# Substitutions in a nanobody against a deaminase

Target deaminase sequence: MSTTADPEFVDRTLEIARENVEDGGRPFSCLIVRDGEILAESPNLVAQTNNPVAHAETVAIEQACKRVGSEDLSGCDAYR

Starting nanobody sequence: QVQLVESGGGLVQAGGSLRLSCAASGFTDDILQEGWYRQAPGKQRELVAAIILGKHISYADFVKGRFTISRGNAKNTVYLQMNSLSVEDTAVYYCATRIRDEARRRLVRYWGQGTQVTVSS

The predicted pose of the binder on its target:
Amino acid sequence: MSTTADPEFVDRTLEIARENVEDGGRPFSCLIVRDGEILAESPNLVAQTNNPVAHAETVAIEQACKRVGSEDLSGCDAYR
Amino acid sequence: QVQLVESGGGLVQAGGSLRLSCAASGFTDDILQEGWYRQAPGKQRELVAAIILGKHISYADFVKGRFTISRGNAKNTVYLQMNSLSVEDTAVYYCATRIRDEARRRLVRYWGQGTQVTVSS
Repeated sequence: MSTTADPEFVDRTLEIARENVEDGGRPFSCLIVRDGEILAESPNLVAQTNNPVAHAETVAIEQACKRVGSEDLSGCDAYR
Repeated sequence: QVQLVESGGGLVQAGGSLRLSCAASGFTDDILQEGWYRQAPGKQRELVAAIILGKHISYADFVKGRFTISRGNAKNTVYLQMNSLSVEDTAVYYCATRIRDEARRRLVRYWGQGTQVTVSS
């Protein structure tokens, strides 16, 4: 985790969660950040998919790993 | 730039059917959600149907099995088949997507311009 929460990323998590409620979802989200950039982001998709493992963190981590081409996300911070 | 264009709206008698199409251009392959929304005069925009992560389908409760969302063989077209239409279905219908926008490096929602559906009794 970073030593100081970046307000921009905190605000972004709230925005994604808010938008997800409009789509019939739960008010949760996750961002994966590395070096000040959003590597991946997702809302919680459990309700929309009826998939009990489609939590925001799980989806976001999968996307992040795909983008870096590795299962290793060392140096990343998660915002929830 | 991502663009979404709806078509297929029009005037139809109650009990009739319409098929809406949404053609997308300028998008990446990182689509989180594709969906249809509607807005009747004086009401809030509401979700009708969505495809999440390219395979999970969700419908609003008011659909009651009357509408079917689907994707064309190519990934650039999304359809909404609307059957058994009633006056309460009269609205402007919008397609929307949530995608990772490569230029912005963030998840962005894009909206079409809307297509009018009018159901007469």

All structures and binding outcomes here were computed, and none was measured.

## R106W

The starting design, the first template, had no reliable pose, so the contacts of its CDR3 residue Arg106 were unknown. Given R106W, the model expected essentially unaltered binding. The pose remained uncertain, and the template was kept.

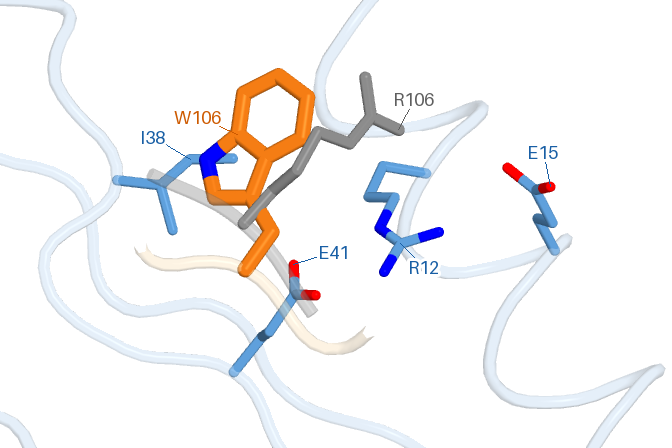
R106W near target Arg12, Glu15, Ile38 and Glu41, with the old side chain gray, the new one orange and target residues blue. Dashes in these pictures mark polar contacts in a single prediction; some don't hold up in repeat predictions, and the text doesn't count them.

## R100E

This substitution reversed the charge at binder Arg100 in CDR3, whose partners were also unknown. The interface after R100E was plausibly as stable as before. Glutamate could not be placed reliably and was not adopted.

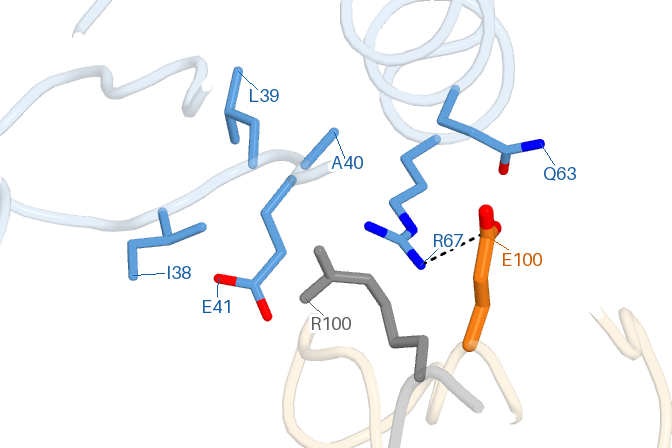
R100E beside target Ile38 to Glu41, Gln63 and Arg67.

## I52L+R106Q

Neither binder Ile52 in CDR2 nor Arg106 had assignable contacts. Together, the substitutions were predicted to leave binding about as it was. Leu52 rested against target Gln48 and Thr49, while Gln106 grazed target Arg12, Ile38 and Glu41. These contacts brought no evident advantage, and the template stayed.

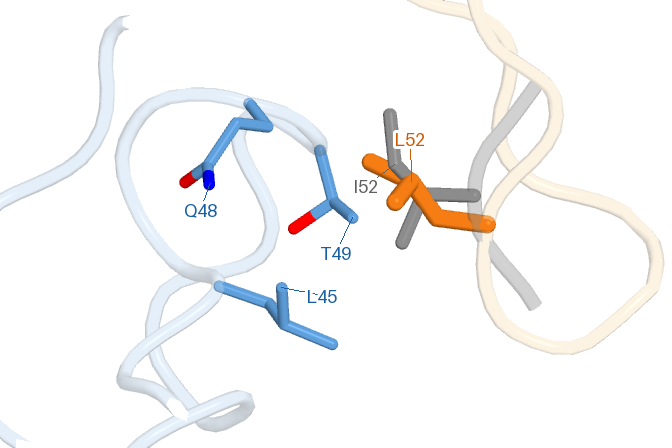
I52L beside target Leu45, Gln48 and Thr49.

## L53I+S58D

Binder Leu53 and Ser58, both in CDR2, had no established partners. Given L53I+S58D, the model expected diminished binding. No dependable pose emerged to explain the loss, and the pair was dropped.

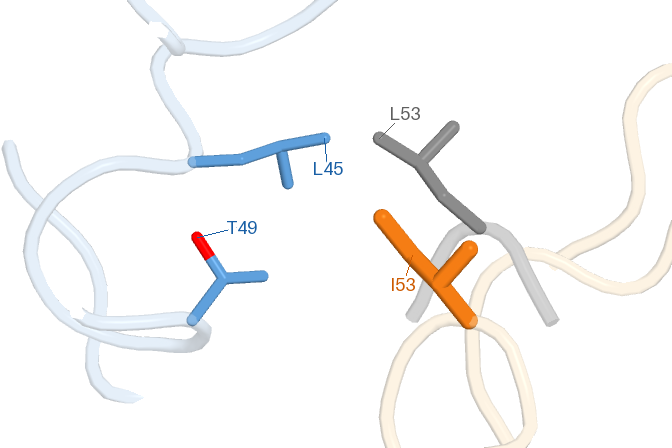
L53I near target Leu45 and Thr49.

## S58D

Binder Ser58, still unplaced, was next changed alone. The interface after S58D was plausibly as stable as the template's, which was retained. The pose was again unresolved, but the comparison suggested that the preceding loss came from L53I or from the combination.

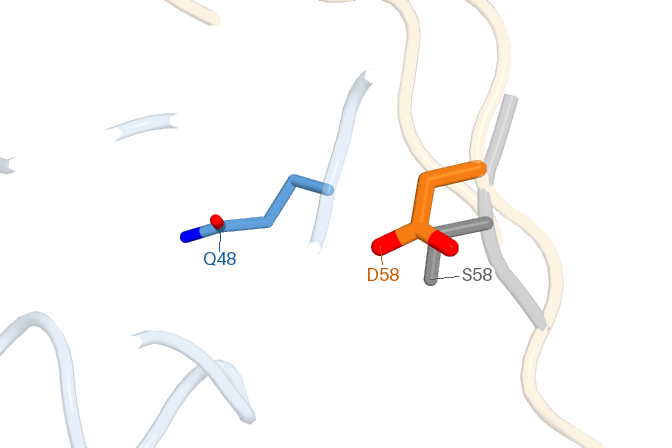
S58D near target Gln48.

## Q33M

Nonpolar methionine replaced Gln33, a CDR1 residue without known contacts. Q33M in the binder left predicted binding much the same. The variant found no convincing orientation and was set aside.

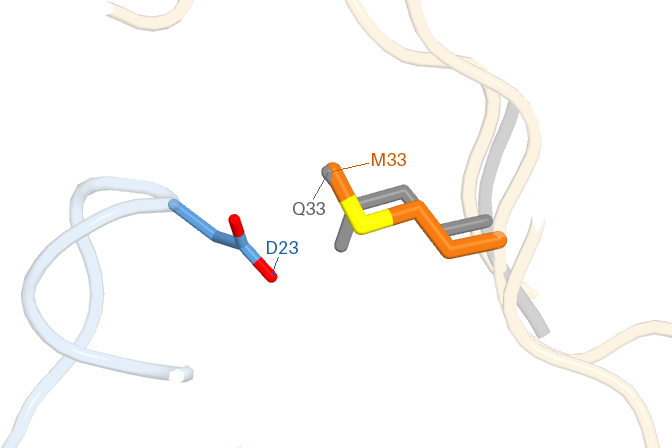
Q33M near target Asp23.

## R105F+R109M

Binder Arg105 and Arg109 in CDR3, their partners undetermined, both became hydrophobic. With this pair, the model expected weaker binding, so it was not kept. Losing two positive charges may have been costly against an acidic target, though no trustworthy pose supported that inference.

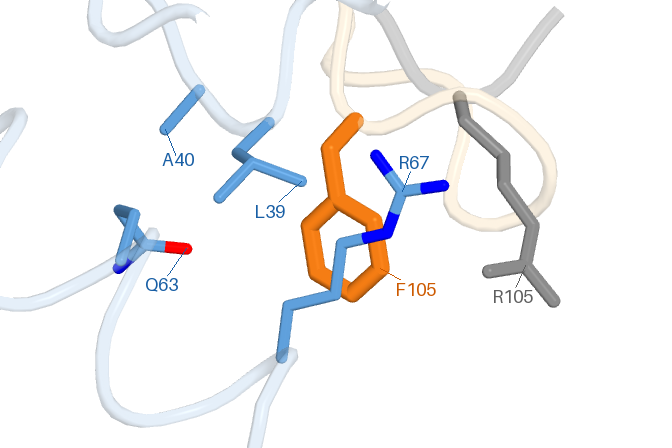
R105F near target Leu39, Ala40, Gln63 and Arg67, with the old binder laid onto the new pose.

## R100W

Binder Arg100, still without defined contacts, became tryptophan. The interface after R100W was plausibly far more stable. The nanobody now took a defined pose, with Trp100 lying against the target strand from Ile38 through Leu39 and Ala40 to Glu41, and against helical Arg67. The broad indole probably covered nonpolar surface that neither arginine nor glutamate could bury well. This variant became the template.

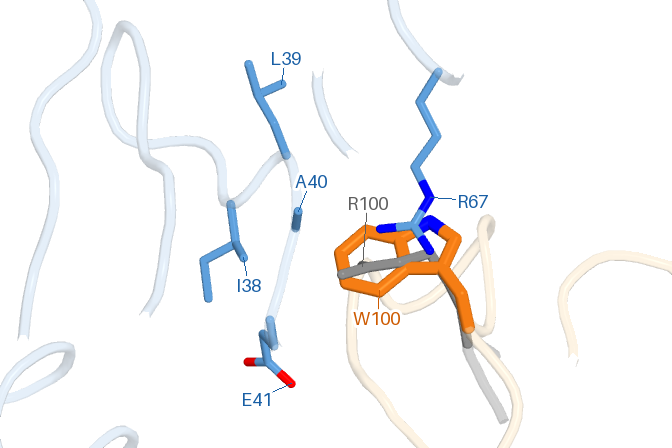
R100W beside target Ile38 to Glu41 and Arg67.

## L107W

Binder Leu107 in CDR3 hydrogen-bonded through its backbone to target Arg12 and Glu41, and leaned on Glu41. L107W was predicted to leave binding roughly as it stood. Trp107 preserved those contacts and added a hydrogen bond to the Glu41 backbone, but binder Trp100 lost contact with target Ile38. Gain and loss may have cancelled, and leucine was retained.

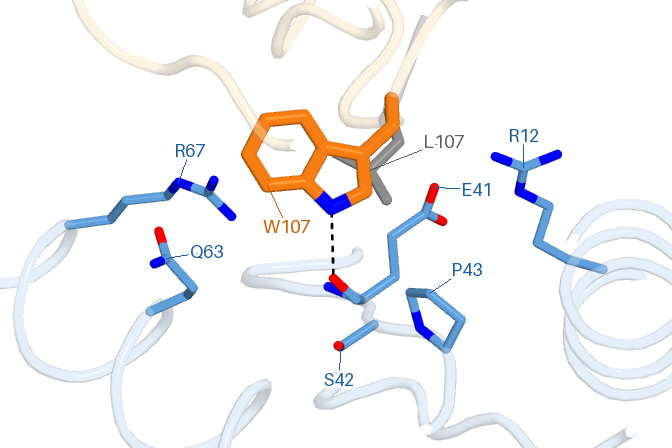
L107W near target Arg12, Glu41, Ser42 and Pro43.

## R98A

Binder Arg98 in CDR3 formed salt bridges with Glu19 and Asp23 on a target helix. Given R98A, the model expected diminished binding. Ala98 made no lasting contact, so the substitution apparently removed interactions and supplied nothing in return. It was dropped.

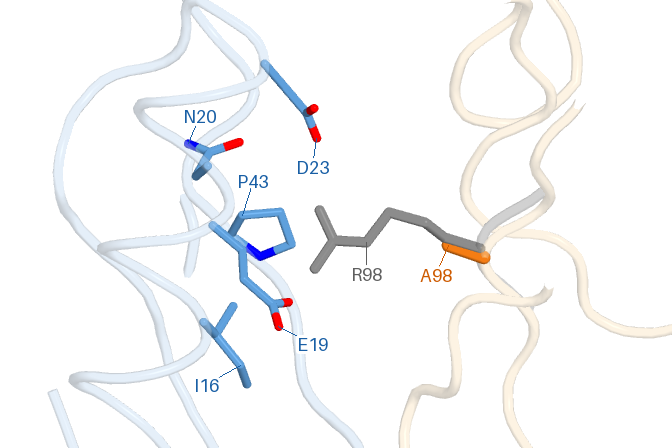
R98A near target Ile16, Glu19 and Asp23.

## L32Y

Binder Leu32 in CDR1 sat against target Pro43 and Leu45. The interface after L32Y was plausibly less stable. Tyr32 lost both contacts and only brushed target Glu41, suggesting that the larger ring fitted this hydrophobic patch poorly. Leucine stayed.

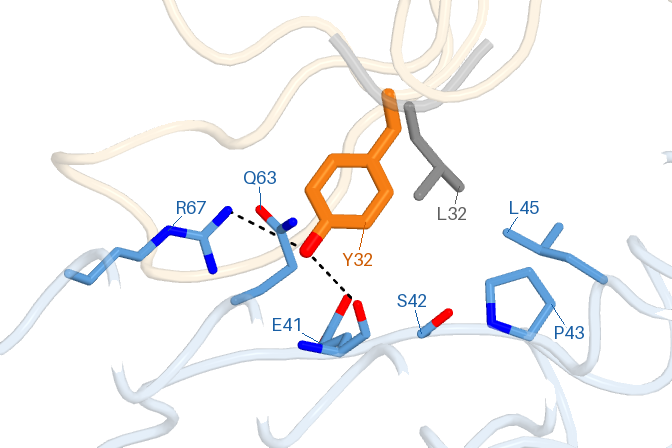
L32Y near target Glu41, Pro43 and Leu45.

## R98Y

Tyrosine replaced Arg98, the salt-bridge partner of target Glu19 and Asp23. R98Y in the binder strengthened predicted binding and joined R100W in the template. Tyr98 made only glancing contact with target Ile16 and Glu19, which did not explain the gain. Its ring may have filled space or supported CDR3 in a way alanine could not.

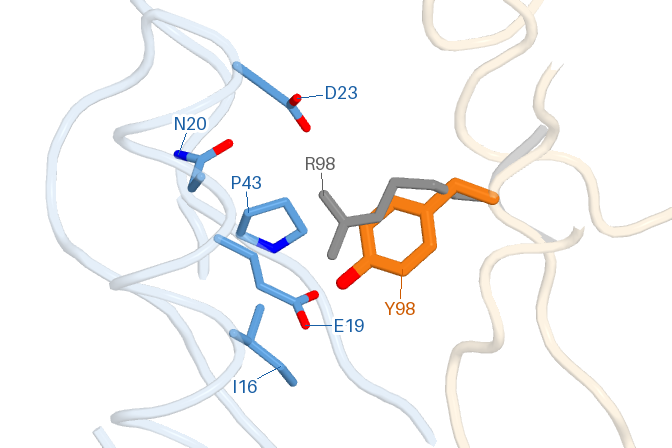
R98Y near target Ile16, Glu19 and Asp23.

## H56Y+R105K

Binder His56 in CDR2 touched target Thr49, and binder Arg105 lay against target Glu37 in a salt bridge. Given H56Y+R105K, the model expected improved binding, and both were carried forward. Tyr56 kept the Thr49 contact and reached target loop residue Asn51, adding packing and a hydrogen bond. Lys105 reproduced arginine's contacts. The new interactions offered a possible explanation, but neither substitution was tested alone.

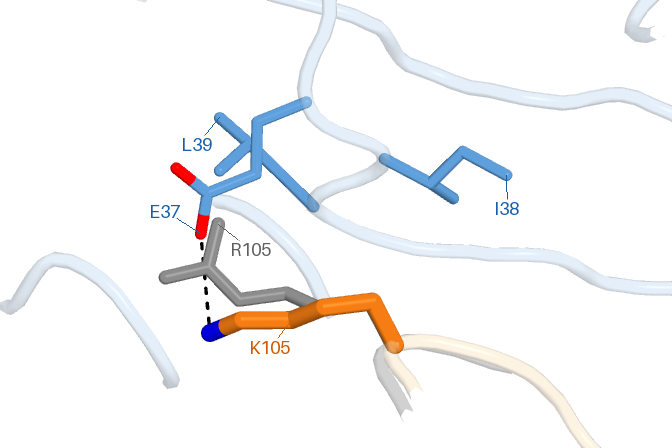
R105K beside target Glu37, Ile38 and Leu39.

## R106H+L107T

Binder Arg106 formed a salt bridge with target Glu15 and lay against target Arg12 despite their like charges. Binder Leu107 held target Arg12 and Glu41 through its backbone and packed against Glu41. The interface after R106H+L107T was plausibly far less stable, and the template stood.

His106 still touched Arg12 but lost the salt bridge. Thr107 kept the backbone bonds and exchanged packing for a hydrogen bond to Glu41. Either loss could have contributed.

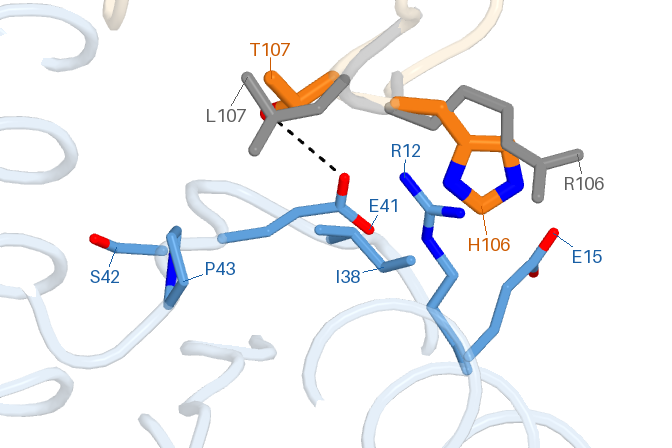
R106H+L107T near target Arg12, Glu15 and Glu41.

## I52E

Binder Ile52 nestled against target Leu45, Gln48 and Thr49. I52E was predicted to weaken binding and was not kept. Glu52 retained Gln48 and Thr49 but lost Leu45, probably because a carboxylate was a poor partner for leucine. A new hydrogen bond between binder Tyr98 and target Glu19 evidently did not compensate.

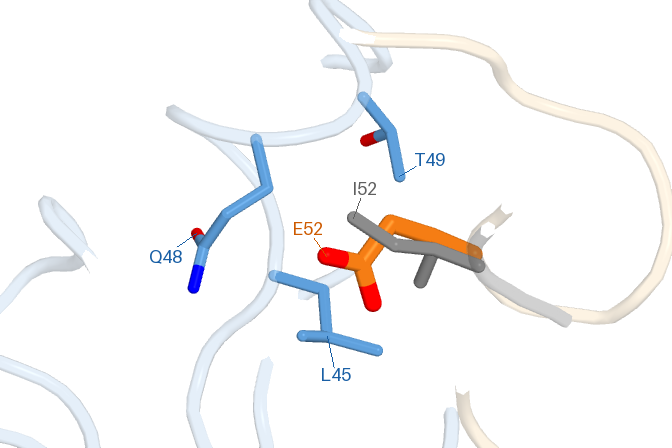
I52E beside target Leu45, Gln48 and Thr49.

## R106F

Binder Arg106, in contact with target Arg12 and Glu15, was now replaced alone. Given R106F, the model expected greatly diminished binding, so arginine stayed. Like histidine, Phe106 met Arg12 but offered Glu15 no salt bridge. That attraction seemed to outweigh any repulsion between the arginines. R106W had perhaps been neutral because the starting design had no settled interface to disrupt.

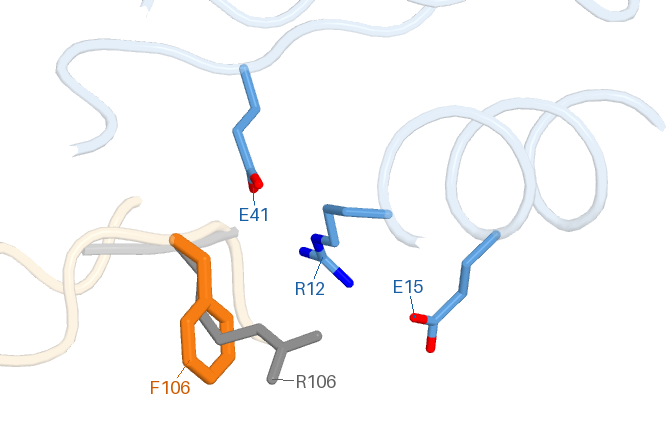
R106F near target Arg12, Glu15 and Glu41.

## L53I+Y56L

Binder Leu53 contacted target Leu45, while binder Tyr56 engaged target Thr49 and Asn51. The interface after L53I+Y56L was plausibly much less stable, and the pair was discarded.

Ile53 left Leu45 and only skimmed target Val59, Glu62 and Gln63. Leu56 kept Thr49 but lost Asn51. Elsewhere, binder Tyr37 and Ser58 gained contacts with target Asp23 and Gln48, respectively, while binder Arg109 lost its salt bridge to target Glu19. The nanobody may have shifted as its CDR2 packing loosened, though the two substitutions' effects could not be separated.

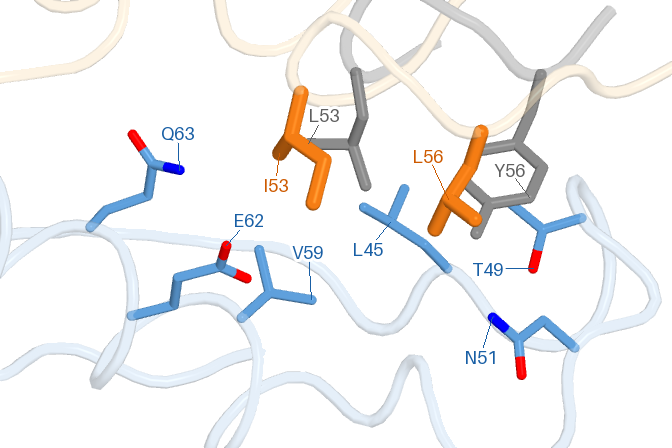
L53I+Y56L near target Leu45, Thr49, Asn51 and Val59.

## L32D+Y98D

In this template, binder Leu32 rested on target Pro43, and binder Tyr98 lightly touched target Ile16 and Glu19. L32D+Y98D sharply weakened predicted binding and was not adopted.

Asp32 traded Pro43 for a hydrogen bond to target Gln63 and a salt bridge to target Arg67, while Asp98 had no persistent partner. Binder Tyr37, Leu53 and Ser58 gained contacts, but binder Lys105 lost its packing against target Glu37. Lost nonpolar contact and an added negative charge near the target's acidic helix were both possible causes.

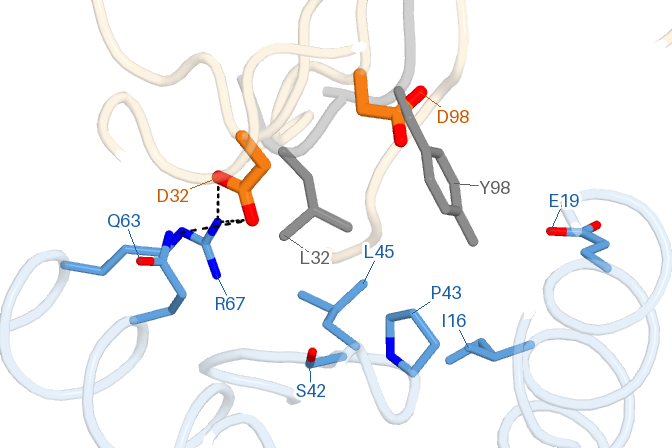
L32D+Y98D near target Ile16, Glu19, Pro43, Gln63 and Arg67.

## I52D

Aspartate replaced binder Ile52, which touched target Leu45, Gln48 and Thr49. Given I52D, the model expected far weaker binding, and isoleucine stayed. Asp52 reached only Gln48, and binder Arg109 lost its salt bridge to target Glu19. Aspartate probably shared glutamate's unsuitable charge while being too short to preserve as much packing.

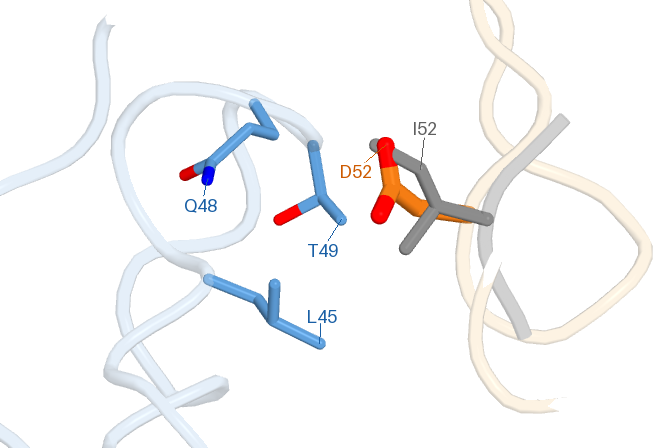
I52D beside target Leu45, Gln48 and Thr49.

## H56Y+R98Y+R100W+R105K

The best design of the series carried these four substitutions. It had a confidently modelled interface and was predicted to bind far better than the starting nanobody.

Final sequence: QVQLVESGGGLVQAGGSLRLSCAASGFTDDILQEGWYRQAPGKQRELVAAIILGKYISYADFVKGRFTISRGNAKNTVYLQMNSLSVEDTAVYYCATYIWDEARKRLVRYWGQGTQVTVSS

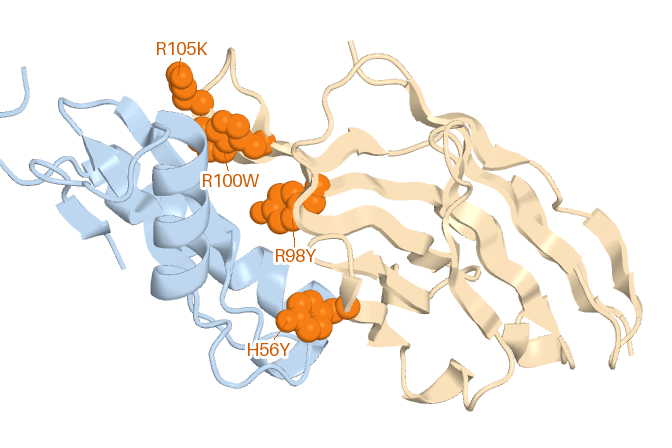
The final complex, with the target pale blue, the binder pale orange and the side chains that differ from the start as orange spheres.

For this target, the predictions favored a large aromatic at binder position 100, where tryptophan covered the target's Ile38 to Glu41 strand. They also preferred tyrosine to arginine or alanine at binder position 98, for reasons the contacts left unclear. Positive CDR3 side chains met the target's acids: Lys105 paired with Glu37, Arg106 with Glu15, and Arg109 with Glu19 and Asp23. Binder position 107 supplied backbone hydrogen bonds and accepted leucine or tryptophan.

Outside CDR3, the predictions favored aliphatic binder residues Leu32, Ile52 and Leu53 against the target surface from Pro43 to Thr49. Binder Tyr56, introduced together with Lys105, extended that contact to target Asn51. Binder Asp30 and framework Tyr37, neither of which was varied, made polar contacts with target Arg67 and Asp23, respectively.

The changes to avoid in the binder, by these predictions, were an acid at position 52, tyrosine at 32, alanine at 98 and loss of the positive charge at 106, along with the pairs L53I+S58D, L53I+Y56L, L32D+Y98D and R105F+R109M.